The binder covers a patch of the target where the edge of a β-sheet runs alongside a helix. The sheet edge offers backbone hydrogen bonds, the helix carries glutamates and ends near a histidine and a proline, and a tryptophan from another helix flanks the site. The target is a universal stress protein family member from Ilumatobacter, possibly a single domain of it.

Target sequence: MNTPTPSTEPTATSTDRATVVLVDPTSPDGETSLDALHDADRHVLIVVLTSGRACNALRNRAHDQGVSVTSAAWSYLEEVALRVSRSGRVVGTIVASGPDAAYELISVVAEHPCERIVLPASTARIDRMLPRRLTRQTPVVVETAAFASA

Starting design, a 67-residue minibinder: QDLVEASALVFDPEKGEYELETETFPEKNANKGFRAFVEAARAKGAVSASYKRKDGTVRQIRFPARR

Computed backbone of the complex, before any changes:
């Protein structure tokens, strides 16, 4: 199949690869990774963690609703995906249950074609070293989103 | 090496209900195996896929409805 010939070098094509966005339900600063998406991000995977410090809001949500943490995580991801899916670009939502955020995200990019990871502005509350750990252990571009404007 | 079982939830139009489809692969290849399993499941119109490692770690993905 003949693909369009880009004017740039095609050695690292991103046409089939997703942008992985980590969301953190603890505050609006945990969702700024969604605001960092561009129109060129045609395939989006949205990830939430159910363990560790990043997931306290999910545990509280689960407790208040009388459901499992996993059910609360899916409910949250449905809400978040609606904010992104107006263009049909959300290709999946992922619940990751392991205790180590870096390990979980490294696993996601190994299990799904991925070109970059966008972390929320609240990343320091999850793992202050997360951007460095991901950059050292994956070939993908790692970006941390700005804080939400006032 | 131990085996892991991945599962995907796929609609069966003849029965009018969702059915669980499964595949096994070596735990040492779990990332690669799950990647291939997800690709095949999406081609069949699966709504979700998951697997669990021996250490209890679970990876779950849901695919949004097309459109």
């Amino acid at each position: 199949m003949n693909t369009p010939t880009p004017s740039t070098e095609p050695t690292a094509t991103s046409t089939d690869r997703a942008t992985v966005v980590l969301v953190d339900p603890t505050s609006p600063d945990g969702e700024t990774s969604l605001d960092a998406l561009h129109d060129a991000d045609r395939h989006v995977l949205i990830v939430v963690l159910t363990s560790g410090r990043a997931c306290n809001a999910l545990r509280n949500r689960a407790h208040d609703q009388g459901v499992s943490v996993t059910s609360a995580a899916w409910s949250y991801l449905e809400e978040v995906a609606l904010r992104v899916s107006r263009s049909g670009r959300v290709v999946g939502t992922i619940v990751a249950s392991g205790p180590d955020a870096a390990y979980e995200l490294i696993s996601v990019v190994a299990e799904h074609p991925c070109e970059r990871i966008v972390l929320p502005a609240s990343t320091a509350r999850i793992d202050r070293m997360l951007p460095r750990r991901l950059t050292r252990q994956t070939p993908v571009v790692v970006e941390t989103a700005a804080f939400a404007s006032a | 090496q131990d085996l892991v079982e991945a599962s995907a939830l796929v609609f069966d139009p003849e029965k009018g209900e969702y059915e669980l489809e499964t595949e096994t692969f070596p735990e040492k290849n779990a990332n690669k195996g799950f990647r291939a399993f997800v690709e095949a499941a999406r081609a069949k119109g699966a709504v979700s896929a998951s697997y669990k490692r021996k250490d209890g770690t679970v990876r779950q993905i849901r695919f949004p409805a097309r459109r």

The binder meets this surface mainly through its fourth strand and first helix. All structures and effects on binding described here come from computation, with no experiment behind them. Each candidate makes one or more swaps in the working design, the best so far, and is compared with it. Swapped residues are always the binder's.

## Candidate 1: R42→D

R42, in the binder's helix, only grazes the target's V91. With aspartate there, the modelled interaction gets much weaker. The binder takes a different pose, and D42 finds no lasting partner on the target. Reversing a charge may be unfavorable near an acidic surface, but so slight an original contact does not explain the loss.

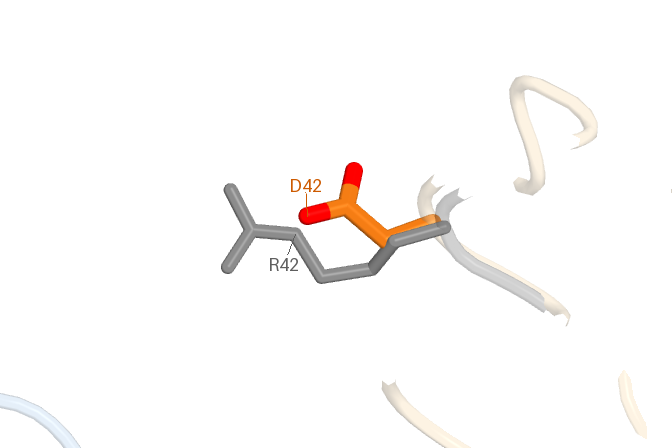
R42→D, with the earlier binder laid onto the new pose and no target residue near enough to draw; close-ups show old side chains in gray, new ones in orange and target residues in blue. Each close-up shows one of several predicted models, with close polar atoms joined by dashes; the text follows the consensus of the predictions, so the two can differ.

## Candidate 2: R35→L + R62→M

The helix residue R35 rests against the target's E111 and P113. R62, in the fourth strand, lies on the target's W74 and pairs its backbone with T93. Replacing both leaves the modelled interaction far weaker, with no reliable placement of the binder. Leucine and methionine keep some hydrocarbon bulk but give up charge and side-chain hydrogen bonding, and either loss could matter.

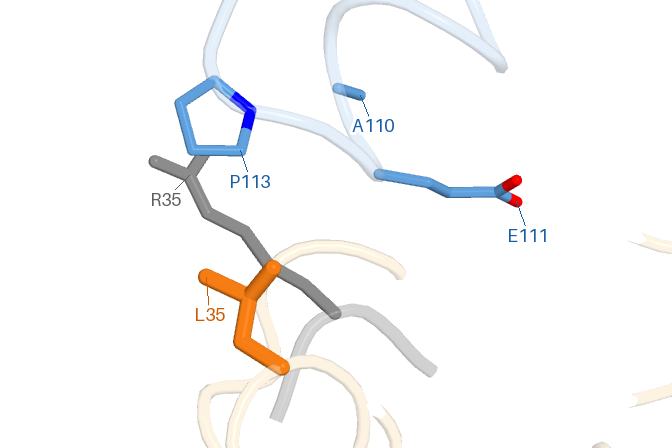
R35→L laid onto the earlier pose, beside the target's A110, E111 and P113.

## Candidate 3: R59→E + I61→L

Both positions are in the fourth strand. R59 forms salt bridges with the target's E104 and E111 and a hydrogen bond to S107, while I61 sits against the target's G92 and I94. The modelled interaction weakens sharply, and the binder's position becomes uncertain. A glutamate facing acidic residues is the likelier cause, although leucine also changes the packing shape and the two swaps are not separated.

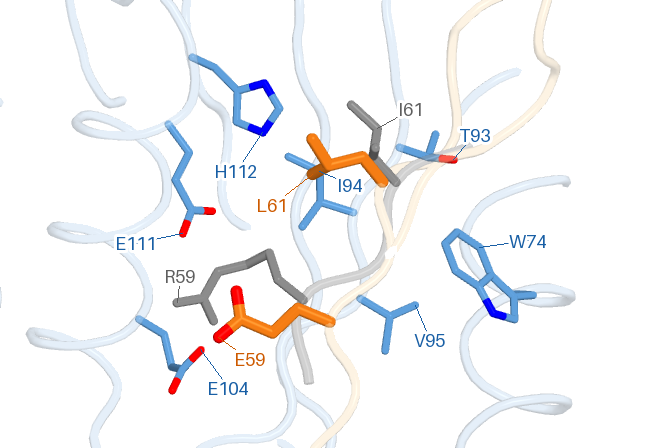
R59→E + I61→L laid onto the earlier pose, with target residues including I94, E104 and E111.

## Candidate 4: Y51→R + V58→T

Y51, in the third strand, leans on the target's E111 and hydrogen-bonds to it. V58, in the fourth, bonds through its backbone to the target's S97. The modelled interaction holds about level, so the working design is unchanged.

R51 forms a salt bridge with E111, and T58 keeps the bond to S97 while adding one between the backbones. The binder's T57 and R59 also pick up contacts with the target's S97 and A96, respectively. Arginine plausibly takes over tyrosine's role as a donor to E111, and threonine preserves valine's strand-friendly branching.

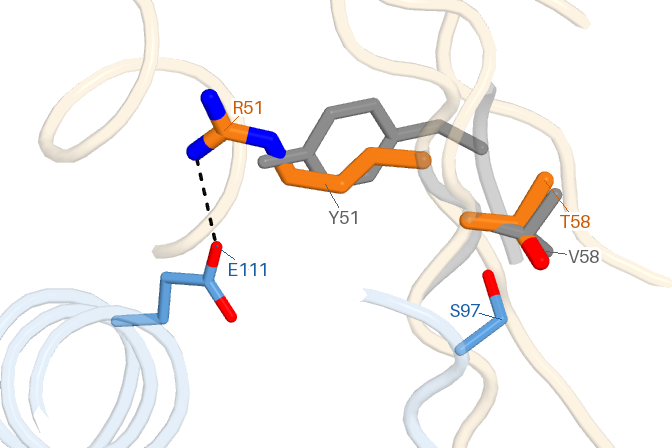
Y51→R + V58→T, with the target's E111 and S97.

## Candidate 5: R42→Y + Q60→F

R42 makes only its glancing contact with the target's V91. Q60, in the fourth strand, lies against the target's W74 and pairs its backbone with V95. These two aromatic swaps make the modelled interaction much weaker, and no dependable pose emerges. Phenylalanine might crowd the space beside W74, but the tyrosine could also be responsible.

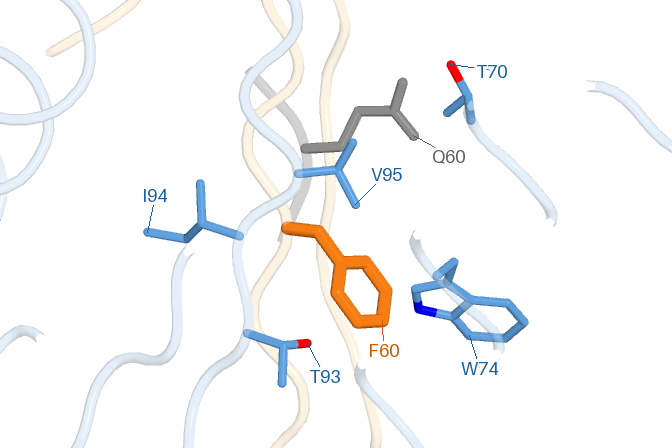
Q60→F, with target residues including W74, I94 and V95.

## Candidate 6: R53→K + R62→K

R53, in the third strand, just brushes the target's Y103, and R62 contacts the target's W74 and T93. The result is a far weaker modelled interaction with no settled binding position. Both swaps preserve charge, so charge alone is evidently not enough. Lysine lacks arginine's flat end group, which can lie against an aromatic ring such as W74, though the effect cannot be assigned to one position.

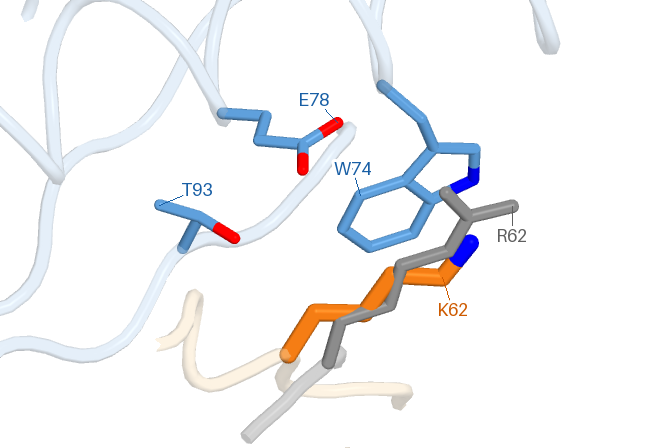
R62→K, with the target's W74, E78 and T93.

## Candidate 7: Q60→F + F63→L

Q60 touches the target's W74 and V95, while F63, further along the same strand, hardly reaches the target's V91. The modelled interaction is greatly weakened, and the binder cannot be placed with confidence. Sharing this result with candidate 5 casts suspicion on F60. It is never tested alone, however, and a smaller residue at 63 might disturb the binder's own packing.

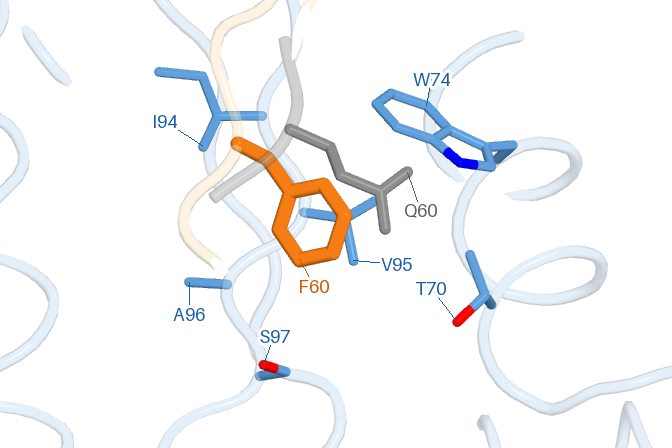
Q60→F laid onto the earlier pose, with target residues including W74, V95 and S97.

## Candidate 8: R35→M + R62→K

R35 lies against the target's E111 and P113, and R62 against the target's W74, with its backbone bonded to T93. Much of the modelled interaction is lost, along with any trustworthy pose. Methionine removes a positive charge near E111, and lysine removes a flat group near W74. Either is a plausible cause.

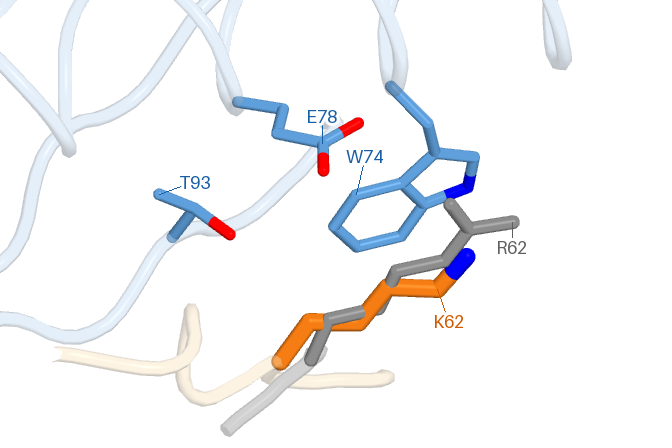
R62→K beside the target's W74, E78 and T93.

## Candidate 9: R35→Y

This candidate changes only R35, the helix residue touching the target's E111 and P113. The modelled interaction becomes far weaker. Y35 still meets P113 but no longer touches E111. A rigid, neutral ring probably cannot replace a long, flexible, positive side chain beside that glutamate. The position matters by itself, so it may have contributed in candidates 2 and 8.

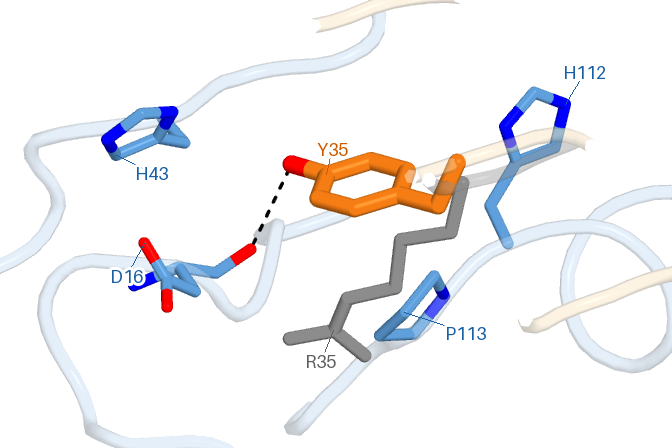
R35→Y, with the earlier binder laid onto the new pose, near the target's D16, H43, H112 and P113.

## Candidate 10: R59→Y + R62→T

R59 engages the target's E104, S107 and E111, and R62 engages the target's W74 and T93. Exchanging both brings a steep drop in the modelled interaction and leaves the pose unresolved. Tyrosine cannot form R59's salt bridges, and threonine offers much less surface to W74. Both sides of the strand change at once, so their contributions cannot be told apart.

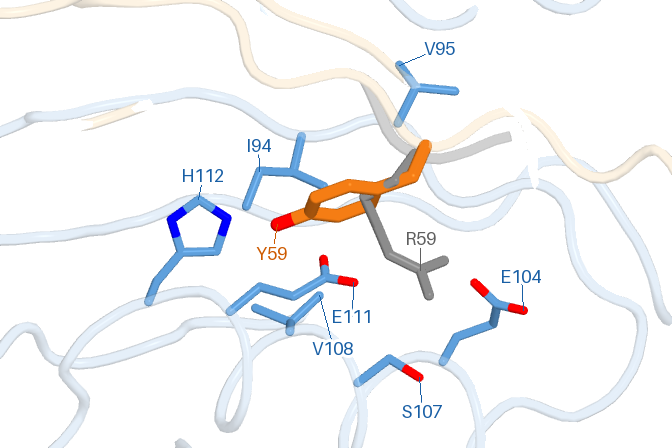
R59→Y laid onto the earlier pose, with target residues including E104, S107 and E111.

## Candidate 11: P64→A

P64, in the loop after the fourth strand, nestles against the target's V90 and V91. With alanine, the modelled interaction is much weaker and no convincing pose remains. Proline supplies both a small nonpolar surface and a constrained backbone. Alanine reduces the surface and frees the backbone, which may loosen this end of the strand.

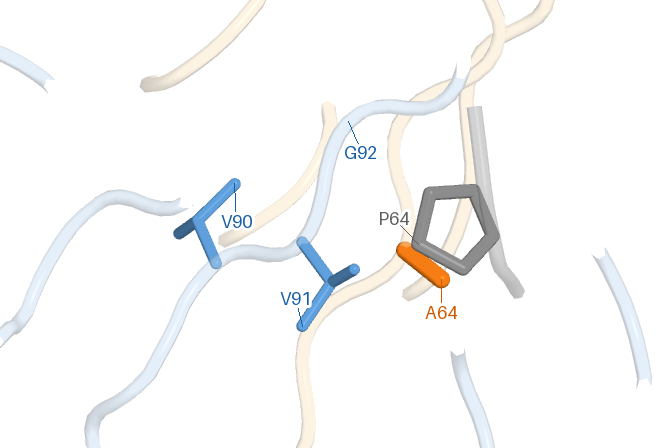
P64→A, with the target's V90, V91 and G92.

## Candidate 12: F11→Y

F11 is in the binder's first strand and has no persistent contact with the target. Adding a hydroxyl to its ring makes the modelled interaction stronger, and this candidate becomes the working design. Y11 has no persistent target contact either, so the interface does not explain the gain. An effect on the binder's own fold is possible.

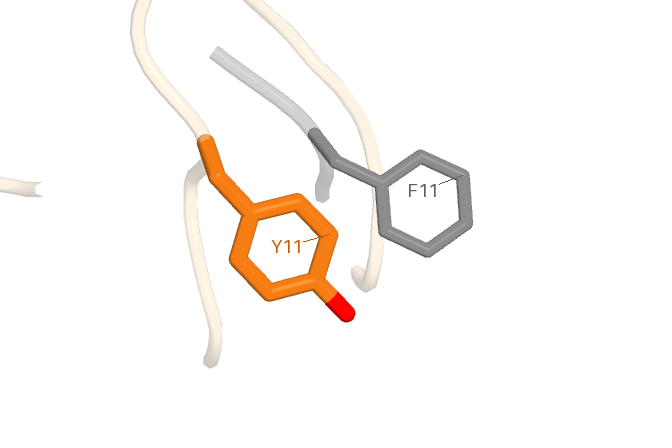
F11→Y, with no target residue close enough to draw.

## Candidate 13: P64→A

The proline swap is now made with Y11 in place, where P64 touches the target's V91. Once again the modelled interaction weakens greatly, and the binder has no well-defined placement. The same result in two backgrounds supports the inference that proline's shape or rigidity is needed here.

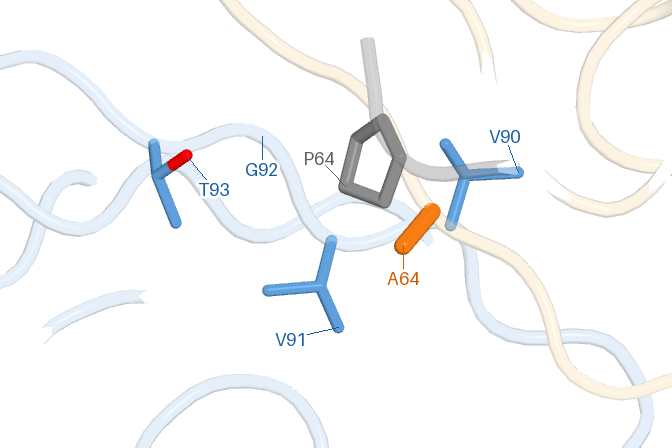
P64→A, with the target's V90, V91, G92 and T93.

## Candidate 14: A8→P

A8 lies in the first strand and makes no regular contact with the target. Proline at this position leaves a far weaker modelled interaction. P8 does not engage the target, but the pose shifts. The binder's N31 loses the target's A110 and E111, while the binder's F34 gains contacts with the target's D16, A18 and H43. Proline lacks a backbone NH, so it probably disrupts the binder's sheet and displaces the interface indirectly.

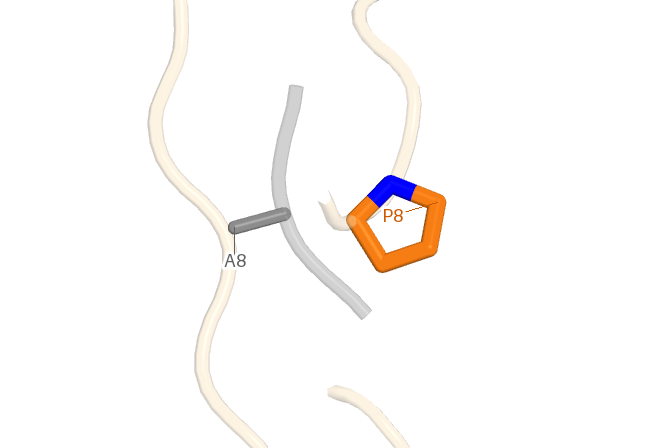
A8→P, with no target residue within drawing range.

## Candidate 15: T57→S + Q60→E

Both swaps are in the fourth strand. T57 rests on the target's G98, and Q60 lies against the target's W74 with its backbone paired to V95. The modelled interaction gets stronger, and both swaps join Y11 in the working design.

S57 only skims the target's S97 and G98, while E60 keeps the glutamine's contacts. Glutamate has nearly the same shape as glutamine, and its charge might suit the neighboring binder arginines. The contacts do not account for the gain, and neither swap can be credited alone.

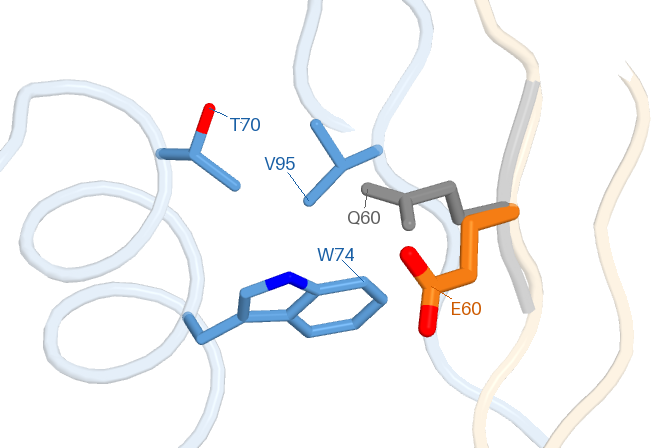
Q60→E, with the target's T70, W74 and V95.

## Candidate 16: R35→S

In the working design, R35 touches the target's E111 and P113 and hydrogen-bonds to the backbone of A110. Shortening it to serine makes the modelled interaction weaker. S35 still touches E111 and bonds to its backbone, but A110 and P113 are lost, and the binder's R59 no longer packs against E111. Serine's hydrogen bond may explain why the cost seems milder than with tyrosine, although the backgrounds differ. Neither supplies arginine's combination of reach and charge.

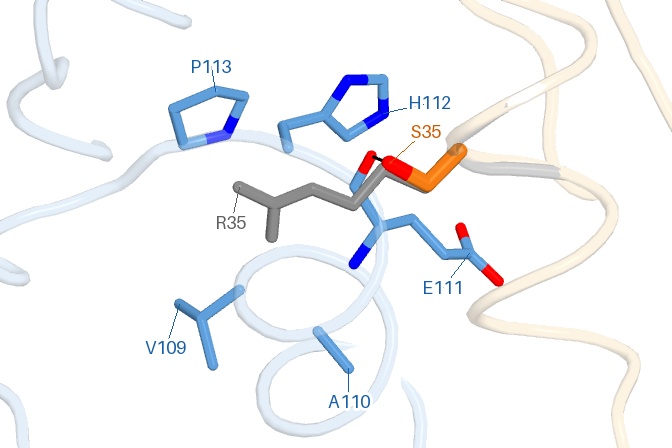
R35→S, with target residues including A110, E111 and P113.

## Candidate 17: E60→V

E60 lies against the target's W74 and pairs its backbone with V95. Valine makes the modelled interaction far weaker. V60 retains both contacts, and the losses appear elsewhere: the binder's R35 and Y51 lose their hydrogen bonds to the target's A110 and E111, and its V38 leaves the target's H112. A short, branched side chain may seat the strand differently. Together with the phenylalanine candidates, this suggests that position 60 prefers a flexible polar residue despite its aromatic neighbor.

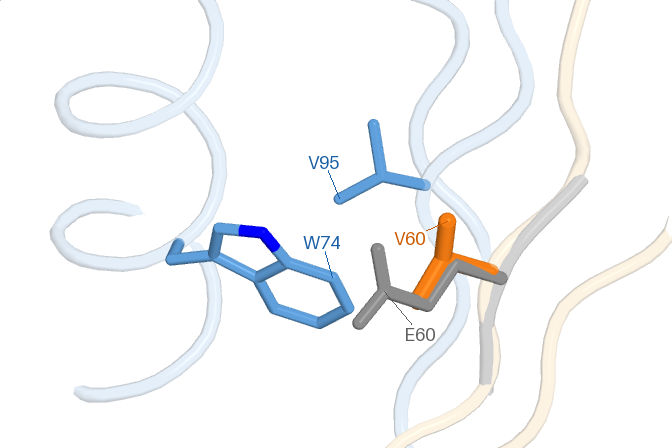
E60→V, with the target's W74 and V95.

## Candidate 18: R62→H

R62 rests on the target's W74 and pairs its backbone with T93. With histidine, the modelled interaction is essentially unchanged, and the working design keeps arginine. H62 preserves both contacts, and the binder's R42 gains a hydrogen bond to the backbone of the target's V91. Histidine is flat like arginine's tip but usually neutral, so a planar group may matter more than charge. That fits the results with methionine, lysine and threonine, though each came with another swap.

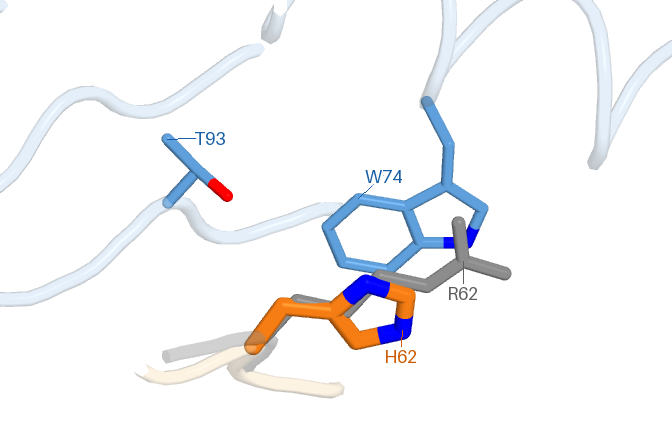
R62→H, with the target's W74 and T93.

## Candidate 19: N31→T

N31, in the binder's helix, touches the target's A110 and E111 and hydrogen-bonds to E111. The modelled interaction weakens with threonine, so the swap is not kept. T31 touches only A110. The binder's V38 also loses the target's H112, and its R59 loses the bond to S107 and its packing against E111. Asparagine's amide probably reaches E111 where threonine's hydroxyl cannot, helping to hold neighboring contacts in place.

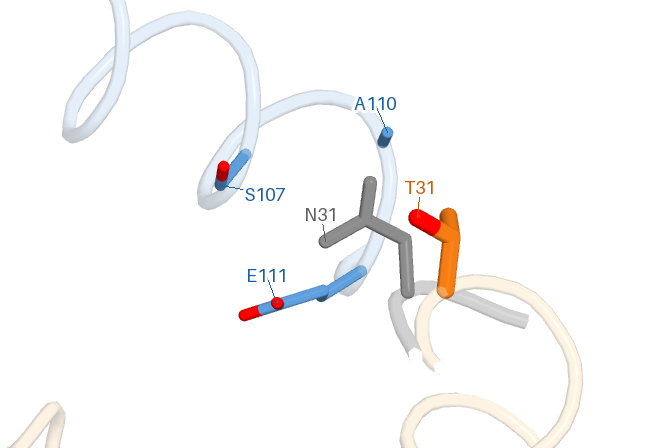
N31→T, with the target's S107, A110 and E111.

## What the target asks of a binder

The best design overall is candidate 15, which carries F11→Y + T57→S + Q60→E. Its modelled interaction is far stronger than the starting design's, and its interface is predicted with confidence.

Final design: QDLVEASALVYDPEKGEYELETETFPEKNANKGFRAFVEAARAKGAVSASYKRKDGSVREIRFPARR

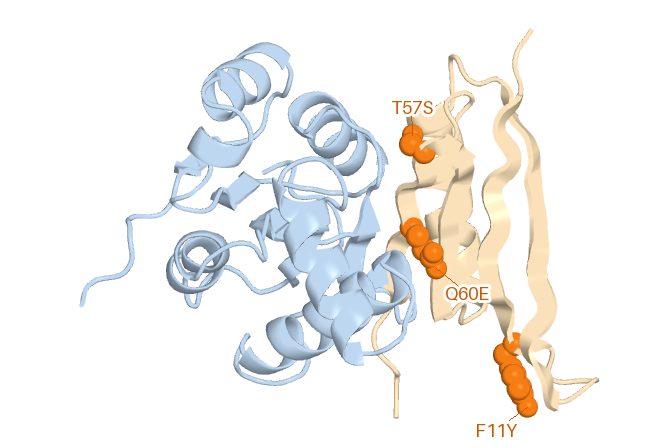
The final complex, with the target in pale blue, the binder in pale orange and the side chains that differ from the start as orange spheres.

The predictions favor a binder strand that extends the target's sheet, with positions 58, 60 and 62 pairing with the target's S97, V95 and T93. Beside the target's W74, they favor a flexible polar side chain at 60, glutamate in the best design, and a flat group at 62, either arginine or histidine. The binder's I61 supplies nonpolar contact with the target's G92, I94 and H112, and proline at 64 caps the strand against V91.

On the target's helix, the predictions favor positive charges and hydrogen-bond donors, especially around E111. The binder's R59 spans the target's E104, S107 and E111, and its R53 forms a salt bridge with E104. Asparagine at 31 and tyrosine at 51 bond to E111, and arginine at 51 appears tolerated alongside V58→T. Position 35 is best served by arginine, reaching the target's A110, E111 and P113, while the binder's F34 and V38 add packing against E111 and H112.

The predictions argue against shortening the side chains at 31 and 35, or using tyrosine at 35, aspartate at 42, valine at 60, alanine at 64 or proline at 8 in the first strand. Paired swaps also warn, less directly, against removing R59 or placing phenylalanine at 60. Positions away from the target deserve attention too, since tyrosine at 11 is favored without any lasting contact of its own.